Case study: a two-helix minibinder on the N-terminal helices of a C-type lectin domain-containing protein

The target is a C-type lectin domain-containing protein from Percomorphaceae, possibly shown as only one domain of it: MNLTAPLLLLFLTACRASGEPPGQCNGLQDRLNALTQYKKQLENRNTELTNMIKDLEEERDRLRTNLETELSGRVYCEQCPAGWWEINSRCYFLSTEQKTWEDSRKYCKSKGADLVVISSEQEQRALYRLDGDADLLFWIGLYDTTETTGWKWVDGSALTKPFWQSGQPDGGGPNNVEDCVEMYHKNPVLASWNDAPCGAKRRWLCEKDGNILA

The binder is a 73-residue minibinder, and the starting design reads: SALEAIQIALKQFIEILKEQLEENRERRRRRRRRRDDDDDDRDRRDKEEEKEAKAFLKEAQDVLEEVPALQAQ

A model of the two together, with the target as the first chain:
């Protein structure tokens, strides 16, 4: 038996027959009606979610089939750890936690990797929205040292093709101590970098080599 | 009777609300283990869902207590 409009009409009749003042019965009827409307709202949301799950499962199955078809002519060994993305024979880890730039780099190093180095427009586009529609703000492997005249990647190379947000780098806001670089996916894909204090906590992106057997 | 049918329907809805709150609590617990600041919108939605479900759970429980009193009269 479910809360329904017909049941609420029977409630009102039974409540009045019990000898209660009409105001009390009407008050309870209004409260029951509100509960019934909320229940209907939940059922509608559940139906919407069930339909979305079905659509996503079909899309996942389509993508899996396409991937299996594309890989059927090759032999691959497993090159990336569980939870890492494989892109162009390299492995990438996007954290769910936040750390300072230095602690993020230590994490990557502990996994045999380092913070990501972006050396091409193709690589920038591939990494820009790695996990889809998520609101991403993450450390990359670019920093400025007081011992040099410019920005350096963690692999020691100099910055040659930047993707700065308009007006960046700006020296890190009020304290002028920003010297690490973050990527923010709400900015345009080729203008998404900002300098920020290295002590700020952000998600981070690790990168390491993968292997492919032909 | 209609009053008994309402009691049964309210008890069933109360269990549905309790299950919804438990699922909400488990989703938030899982996110805290993996937490970063980028999940703030999902947390905000879950907190508002929790507040709403708690309010209607209390209302359903309160109304359920009043229905047996009507029968006793």
């Amino acid at each position: 038996m479910n809360l329904t409009a017909p049941l609420l009409l029977l409630f009102l009749t039974a409540c009045r027959a019990s000898g209660e003042p009409p105001g009390q019965c009407n008050g309870l009827q209004d409260r029951l009606n509100a509960l019934t409307q909320y229940k209907k709202q939940l059922e509608n949301r559940n139906t919407e979610l069930t339909n979305m799950i079905k659509d996503l499962e079909e899309e996942r199955d389509r993508l899996r089939t396409n991937l299996e078809t594309e890989l059927s002519g090759r032999v691959y060994c497993e090159q990336c750890p569980a939870g890492w993305w494989e892109i162009n024979s390299r492995c990438y880890f996007l954290s769910t936690e936040q750390k300072t730039w230095e602690d993020s780099r230590k994490y990557c190093k502990s996994k045999g990797a380092d913070l990501v180095v972006i050396s091409s427009e193709q690589e920038q586009r591939a990494l820009y929205r790695l996990d889809g529609d998520a609101d991403l703000l993450f450390w990359i492997g670019l920093y400025d040292t007081t011992e040099t005249t410019g920005w350096k990647w963690v692999d020691g190379s100099a910055l040659t093709k930047p993707f700065w947000q308009s007006g960046q780098p700006d020296g890190g806001g009020p304290n002028n101590v920003e010297d690490c670089v973050e990527m923010y996916h709400k900015n345009p894909v080729l203008a998404s970098w900002n300098d920020a204090p290295c002590g700020a906590k952000r998600r981070w992106l690790c990168e390491k080599d993968g292997n492919i057997l032909a | 009777s209609a009053l008994e049918a309402i009691q049964i329907a309210l008890k069933q809805f109360i269990e549905i609300l309790k299950e919804q709150l438990e699922e909400n609590r488990e989703r938030r617990r899982r996110r805290r283990r993996r937490r970063d600041d980028d999940d703030d919108d999902r947390d905000r939605r879950d907190k508002e869902e929790e507040k709403e479900a708690k309010a209607f759970l209390k209302e359903a429980q309160d109304v359920l207590e009043e229905v047996p009193a009507l029968q006793a009269q």

Everything here is computed: the complexes are models, and changes in binding were judged by a structure prediction model's confidence in the interface, not by laboratory measurement.

The site lies at the start of the target chain. It is made of the loop residues M1 to L3, a greasy helical stretch with L7, L10, F11, A14 and C15, and a second helical stretch from Q24 to R45 in which leucines alternate with charged residues and Y38. In the starting model, binder helix 1 laid A2, L3, I6 and L10 against target L10, F11, A14, L7 and L32, while F13 covered Y38, K39 and L42. Helix 2 added F56 on Y38, A60 and V63 around L35, and acidic residues facing arginines: E52 with R45, and E59 and E66 with R31.

The first design carried Q20N + R32K, both in helix 1. Binder Q20 grazed target Y38 and L42, and R32 had no lasting contact. The pair is predicted to be beneficial, and this design became the incumbent. N20 kept only a light touch on L42, and K32 still met nothing. The contacts therefore don't explain the gain.

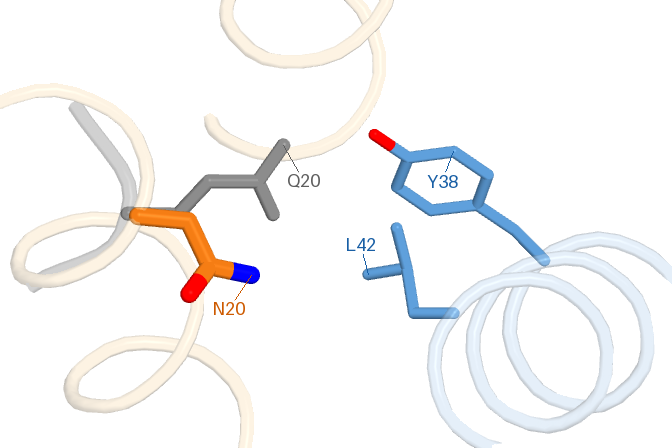
Close-up of Q20N near target residues Y38 and L42, with the old side chain in gray, the new one in orange and the target in blue. These views use one predicted model apiece and draw its polar contacts as dashes; the text follows the consensus of the predictions, so the two can differ.

The next design combined F13L in helix 1 with L70M in helix 2. In the incumbent, F13 lay against target L35, Y38, K39 and L42, and L70 against F11, C15, E20 and L28. The pair is predicted to be strongly deleterious, and the incumbent stood. The model gave no reliable placement, so no new contacts can be read. Leucine is smaller than phenylalanine and lacks its ring, which may have cost cover over Y38, but the two mutations were not separated.

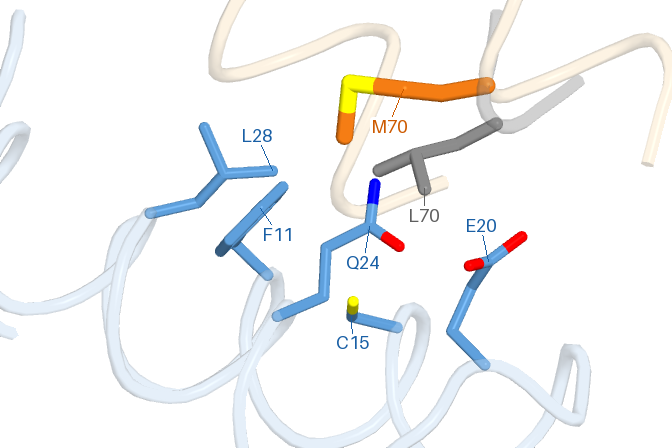
Close-up of L70M, laid onto the earlier design's pose, with target residues F11, C15, E20, Q24 and L28.

N20A + E59Q + A60L followed. N20 brushed target L42, E59 paired its charge with R31 and also touched L35, and A60 sat against L35. Modelled binding weakened by a wide margin, and the incumbent was kept. The interface was no longer placed with confidence. Glutamine has no charge to offer R31, a likely part of the loss, though any of the three could have contributed.

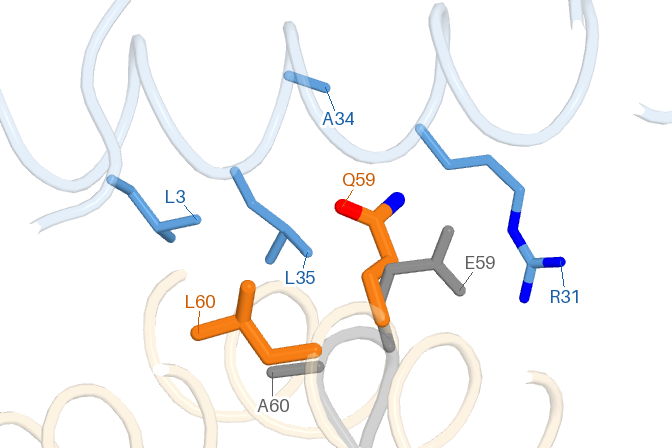
Close-up of E59Q and A60L, laid onto the earlier design's pose, with target residues L3, R31, A34 and L35.

Another design paired I6L with F56Y. Binder I6 rested on target L7, F11 and L32, and F56 on L35 and Y38. The result is predicted to be neutral, so the incumbent did not change. L6 kept all three of its neighbors, while Y56 stayed on Y38 but lost L35. Leucine and isoleucine are equal in size and equally greasy, which probably explains how easily one replaced the other.

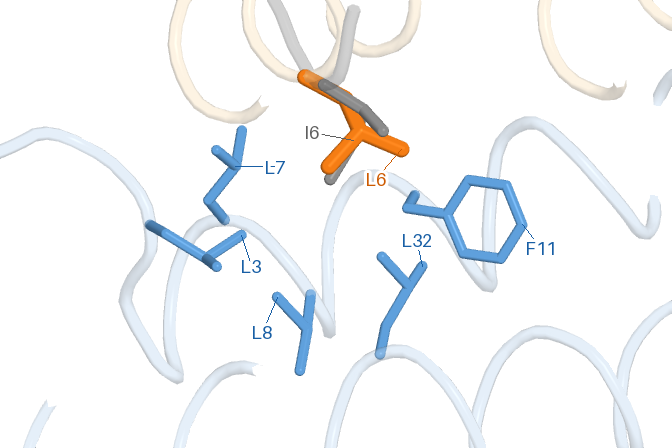
Close-up of I6L with target residues L3, L7, L8, F11 and L32.

L3Y + A53W placed an aromatic residue on each helix. L3 had nestled against target F11 and A14, and A53 had only skimmed Y38. The design ranks far lower than the incumbent, which remained in place. No trustworthy pose came back. Both new side chains are much bulkier than the old ones, so crowding is a plausible cause, but the blame can't be divided.

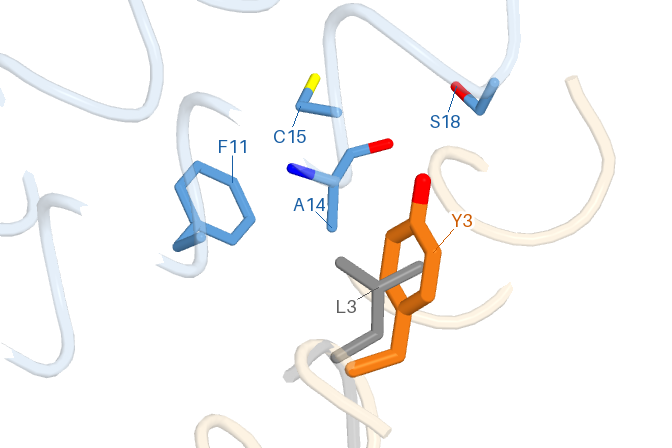
Close-up of L3Y, laid onto the earlier design's pose, with target residues F11, A14, C15 and S18.

I6F + L10I + E52K came next. I6 touched target L7, F11 and L32; L10 touched L32; and E52 lay along Y38. The set is computed to be highly unfavorable, and the incumbent was retained. The new contacts could not be resolved. E52K swaps a negative charge for a positive one in a region that holds target R45, so repulsion may have played a part alongside the two changes in helix 1.

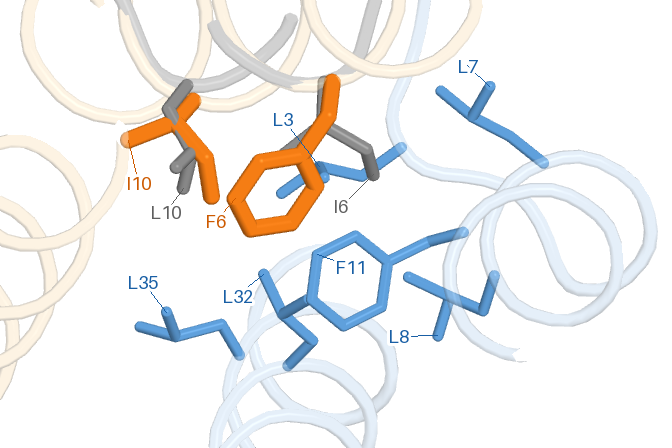
Close-up of I6F and L10I, laid onto the earlier design's pose, with target residues L3, L7, L8, F11, L32 and L35.

The following design held L17V + A60W + Q73R. L17 covered target Y38, A60 sat on L35, and Q73, in the binder's terminal loop, hydrogen-bonded to E20. The modelled interaction became much weaker, leaving the incumbent as it was, and the model was unsure how the chains met. Tryptophan is far larger than alanine and may not fit beside L35. The other two mutations remain possible causes.

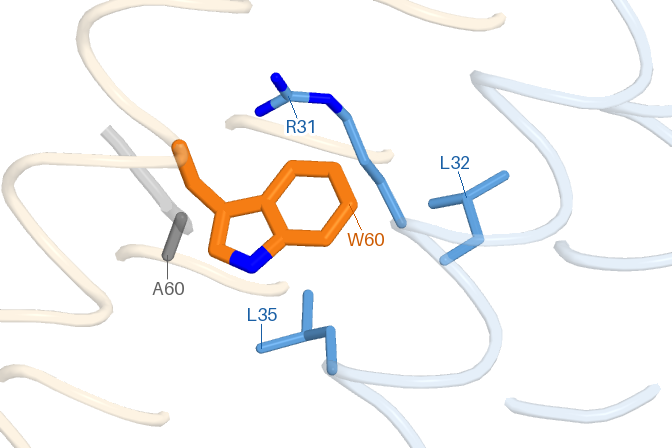
Close-up of A60W with target residues R31, L32 and L35.

I8Q + A9F + F13L changed three positions along helix 1. I8 brushed target M1, A9 touched N2 and L3, and F13 spanned L35, Y38, K39 and L42. This design is predicted to be beneficial and became the new incumbent. F9 now reached M1, N2, L3, L35, T36 and K39; L13 kept L35 and K39; and Q8 settled on M1. Nearby, Q12 gained a hydrogen bond to the backbone of M1. The large aromatic ring at position 9 probably supplied cover that alanine could not, although the three mutations were only tested together.

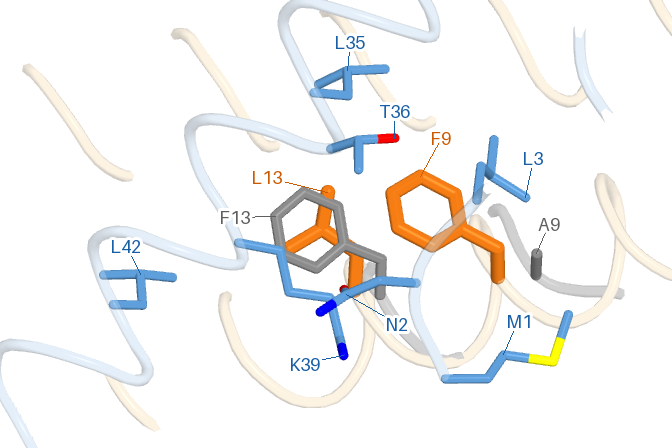
Close-up of A9F and F13L with target residues M1, N2, L3, L35, T36, K39 and L42.

Against this new incumbent, I6A + Q12E was modelled. I6 lay on target L3, F11 and L32, and Q12 held the backbone of M1. The pair is predicted to strengthen binding, and it became the incumbent in turn. A6 kept F11 and L32 but gave up L3. E12 kept the bond to M1 and added a salt bridge with K39, while F9 also reached L32. The new pairing of opposite charges is a likely contributor, though I6A was not tested apart from it.

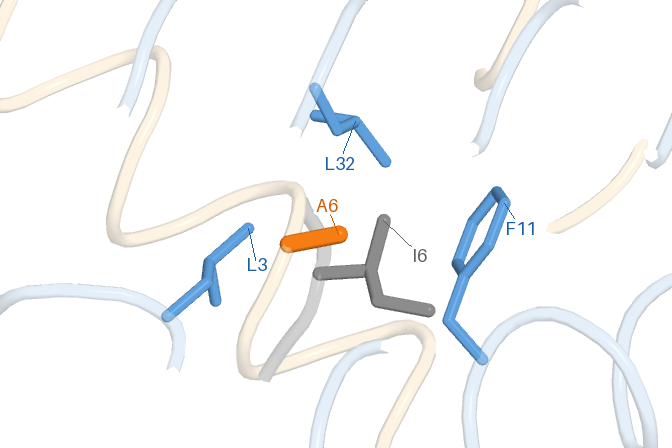
Close-up of I6A with target residues L3, F11 and L32.

F56Q + L70M turned to helix 2. F56 sat on target Y38, and L70, in this incumbent, no longer had a steady partner. The change is predicted to be neutral, and the incumbent stayed. Q56 still lay against Y38, and M70 touched nothing lasting. Glutamine is long enough to keep some contact with the tyrosine, which may be why losing the ring cost little.

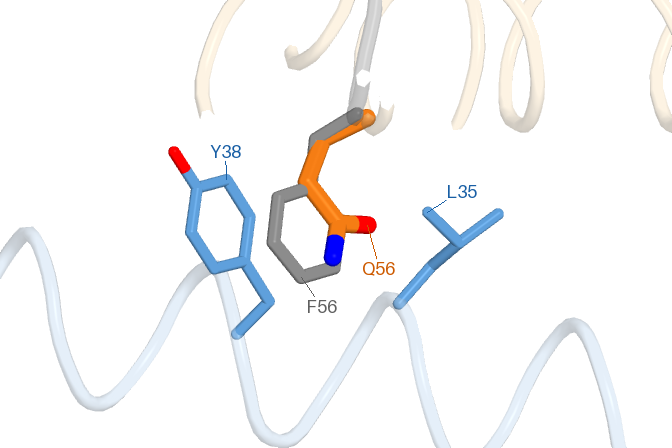
Close-up of F56Q with target residues L35 and Y38.

L17P + A53I + A69R was the next combination. L17 rested on target Y38, A53 grazed the same residue, and A69 had no steady contact. The set is predicted to be severely deleterious, so the incumbent held. Its pose was too uncertain to read. Proline in the middle of a helix tends to break it, which makes L17P a strong suspect, but not a proven one.

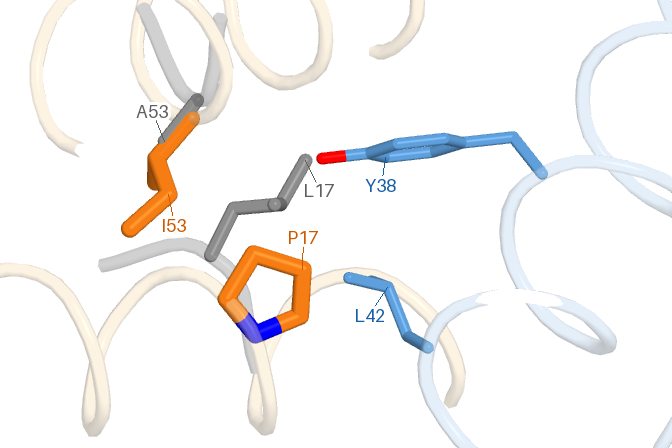
Close-up of L17P and A53I, laid onto the earlier design's pose, with target residues Y38 and L42.

A5F + D38M + A69Y followed. A5 lightly touched target M1, L3 and L7, while D38, in the loop between the binder's helices, and A69 had no lasting contact. The design ranks far lower, and the incumbent was unchanged. No dependable interface emerged. Phenylalanine is much larger than the alanine that lay close to three target residues, so crowding at position 5 is one reasonable reading.

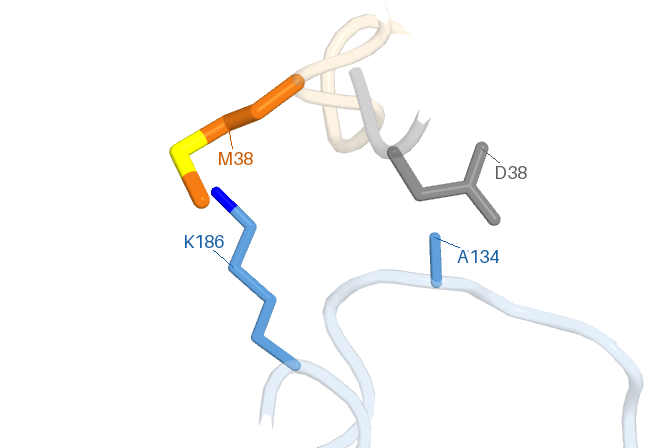
Close-up of D38M, laid onto the earlier design's pose, with target residues A134 and K186.

A53L + F56Q + L70M was also modelled. A53 and F56 both met target Y38, the first only faintly, and L70 had no steady contact. The outcome is predicted to be neutral, and the incumbent remained. L53 and Q56 stayed near Y38, and M70 was still unengaged. With the contacts essentially preserved, little change is unsurprising.

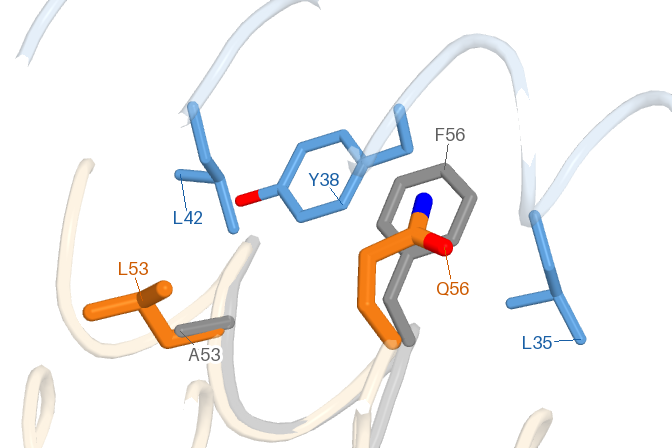
Close-up of F56Q and A53L, with the old binder laid onto the new pose, and target residues L35, Y38 and L42.

A2R + A69G changed one residue near each end of the binder. A2 lay against target L10 and F11, and A69 had no lasting contact. Computed binding fell sharply, and the incumbent was kept. The model could not settle on a pose. A long, charged arginine suits a greasy patch poorly, which may be the cause, though glycine can also loosen a helix.

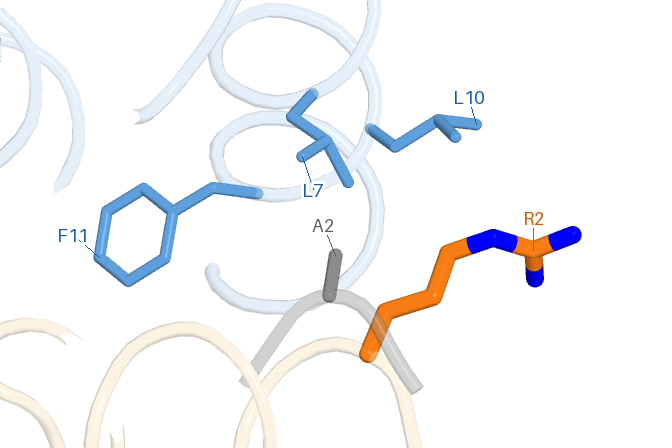
Close-up of A2R, laid onto the earlier design's pose, with target residues L7, L10 and F11.

A5E + E59D + E66N altered both helices. A5 touched target M1, L3 and L7 lightly; E59 paired with R31 and met L35; and E66 paired with R31 and met L28. The set is computed to be very unfavorable, and the incumbent stood. Its contacts could not be assigned. Asparagine has no charge to pair with R31 and aspartate is shorter than glutamate, so weaker charge pairing is likely, with A5E a further possible cause.

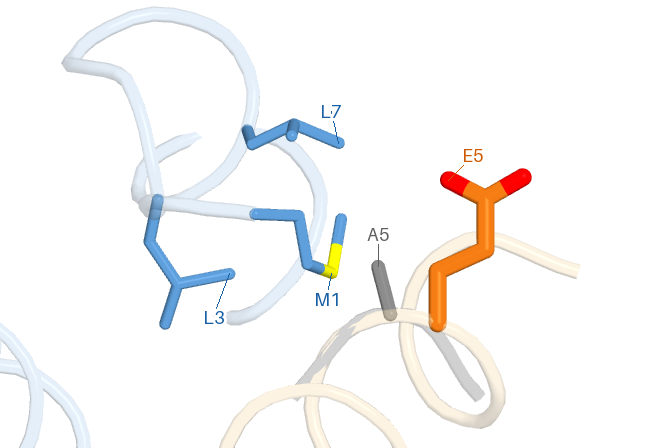
Close-up of A5E, laid onto the earlier design's pose, with target residues M1, L3 and L7.

The last design carried A2P + R34D + F56Q. A2 sat on target L10 and F11, R34 touched nothing steadily, and F56 covered Y38. It is predicted to be neutral, so the incumbent was not replaced. P2 kept L10 and F11 and added A14, D34 stayed free, and Q56 remained on Y38. Proline is usually tolerated at the start of a helix, which fits this result.

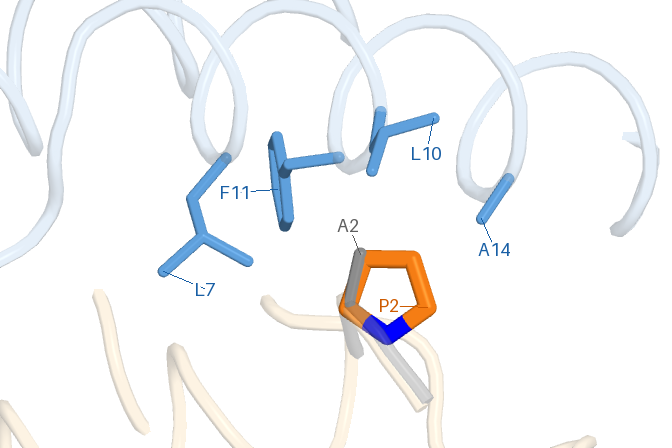
Close-up of A2P with target residues L7, L10, F11 and A14.

The best design overall was therefore the one that introduced I6A + Q12E, on top of Q20N + R32K and I8Q + A9F + F13L. It is predicted to bind far better than the start, with a confidently modelled interface, and its sequence is: SALEAAQQFLKELIEILKENLEENRERRRRRKRRRDDDDDDRDRRDKEEEKEAKAFLKEAQDVLEEVPALQAQ

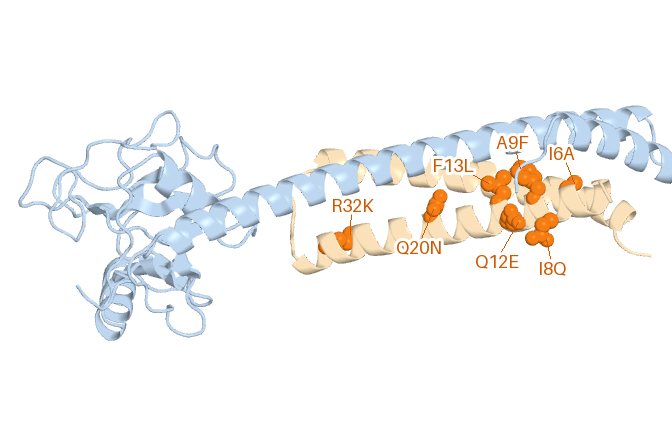
The whole final complex, with the target in pale blue, the binder in pale orange and the side chains that differ from the start as orange spheres.

What the predictions favor on this target is a greasy helix 1 flanked by well-placed acids. Positions 2, 3, 6 and 10 face target L10, F11, A14 and L32 and call for small or medium nonpolar side chains; designs with arginine at 2, tyrosine at 3 or phenylalanine at 6 all fell, though always with other mutations present. Position 9 is the place for a large aromatic, with leucine at 13 beside it. That leucine fell in one design and rose in another, so it seems to depend on its surroundings. Position 5 is best left as alanine, since designs with phenylalanine or glutamate there both failed.

Charge should mirror the target's. Glutamate at 12 suits K39, at 52 it suits R45, and at 59 and 66 it suits R31; every design that altered 52, 59 or 66 lost heavily, but never through that mutation alone. Position 60 is best kept as alanine against L35, and leucine at 17 against Y38. Position 56 is forgiving, accepting phenylalanine, tyrosine or glutamine. The things to avoid are bulk at 60, proline within helix 1 and positive charge facing the target's arginines.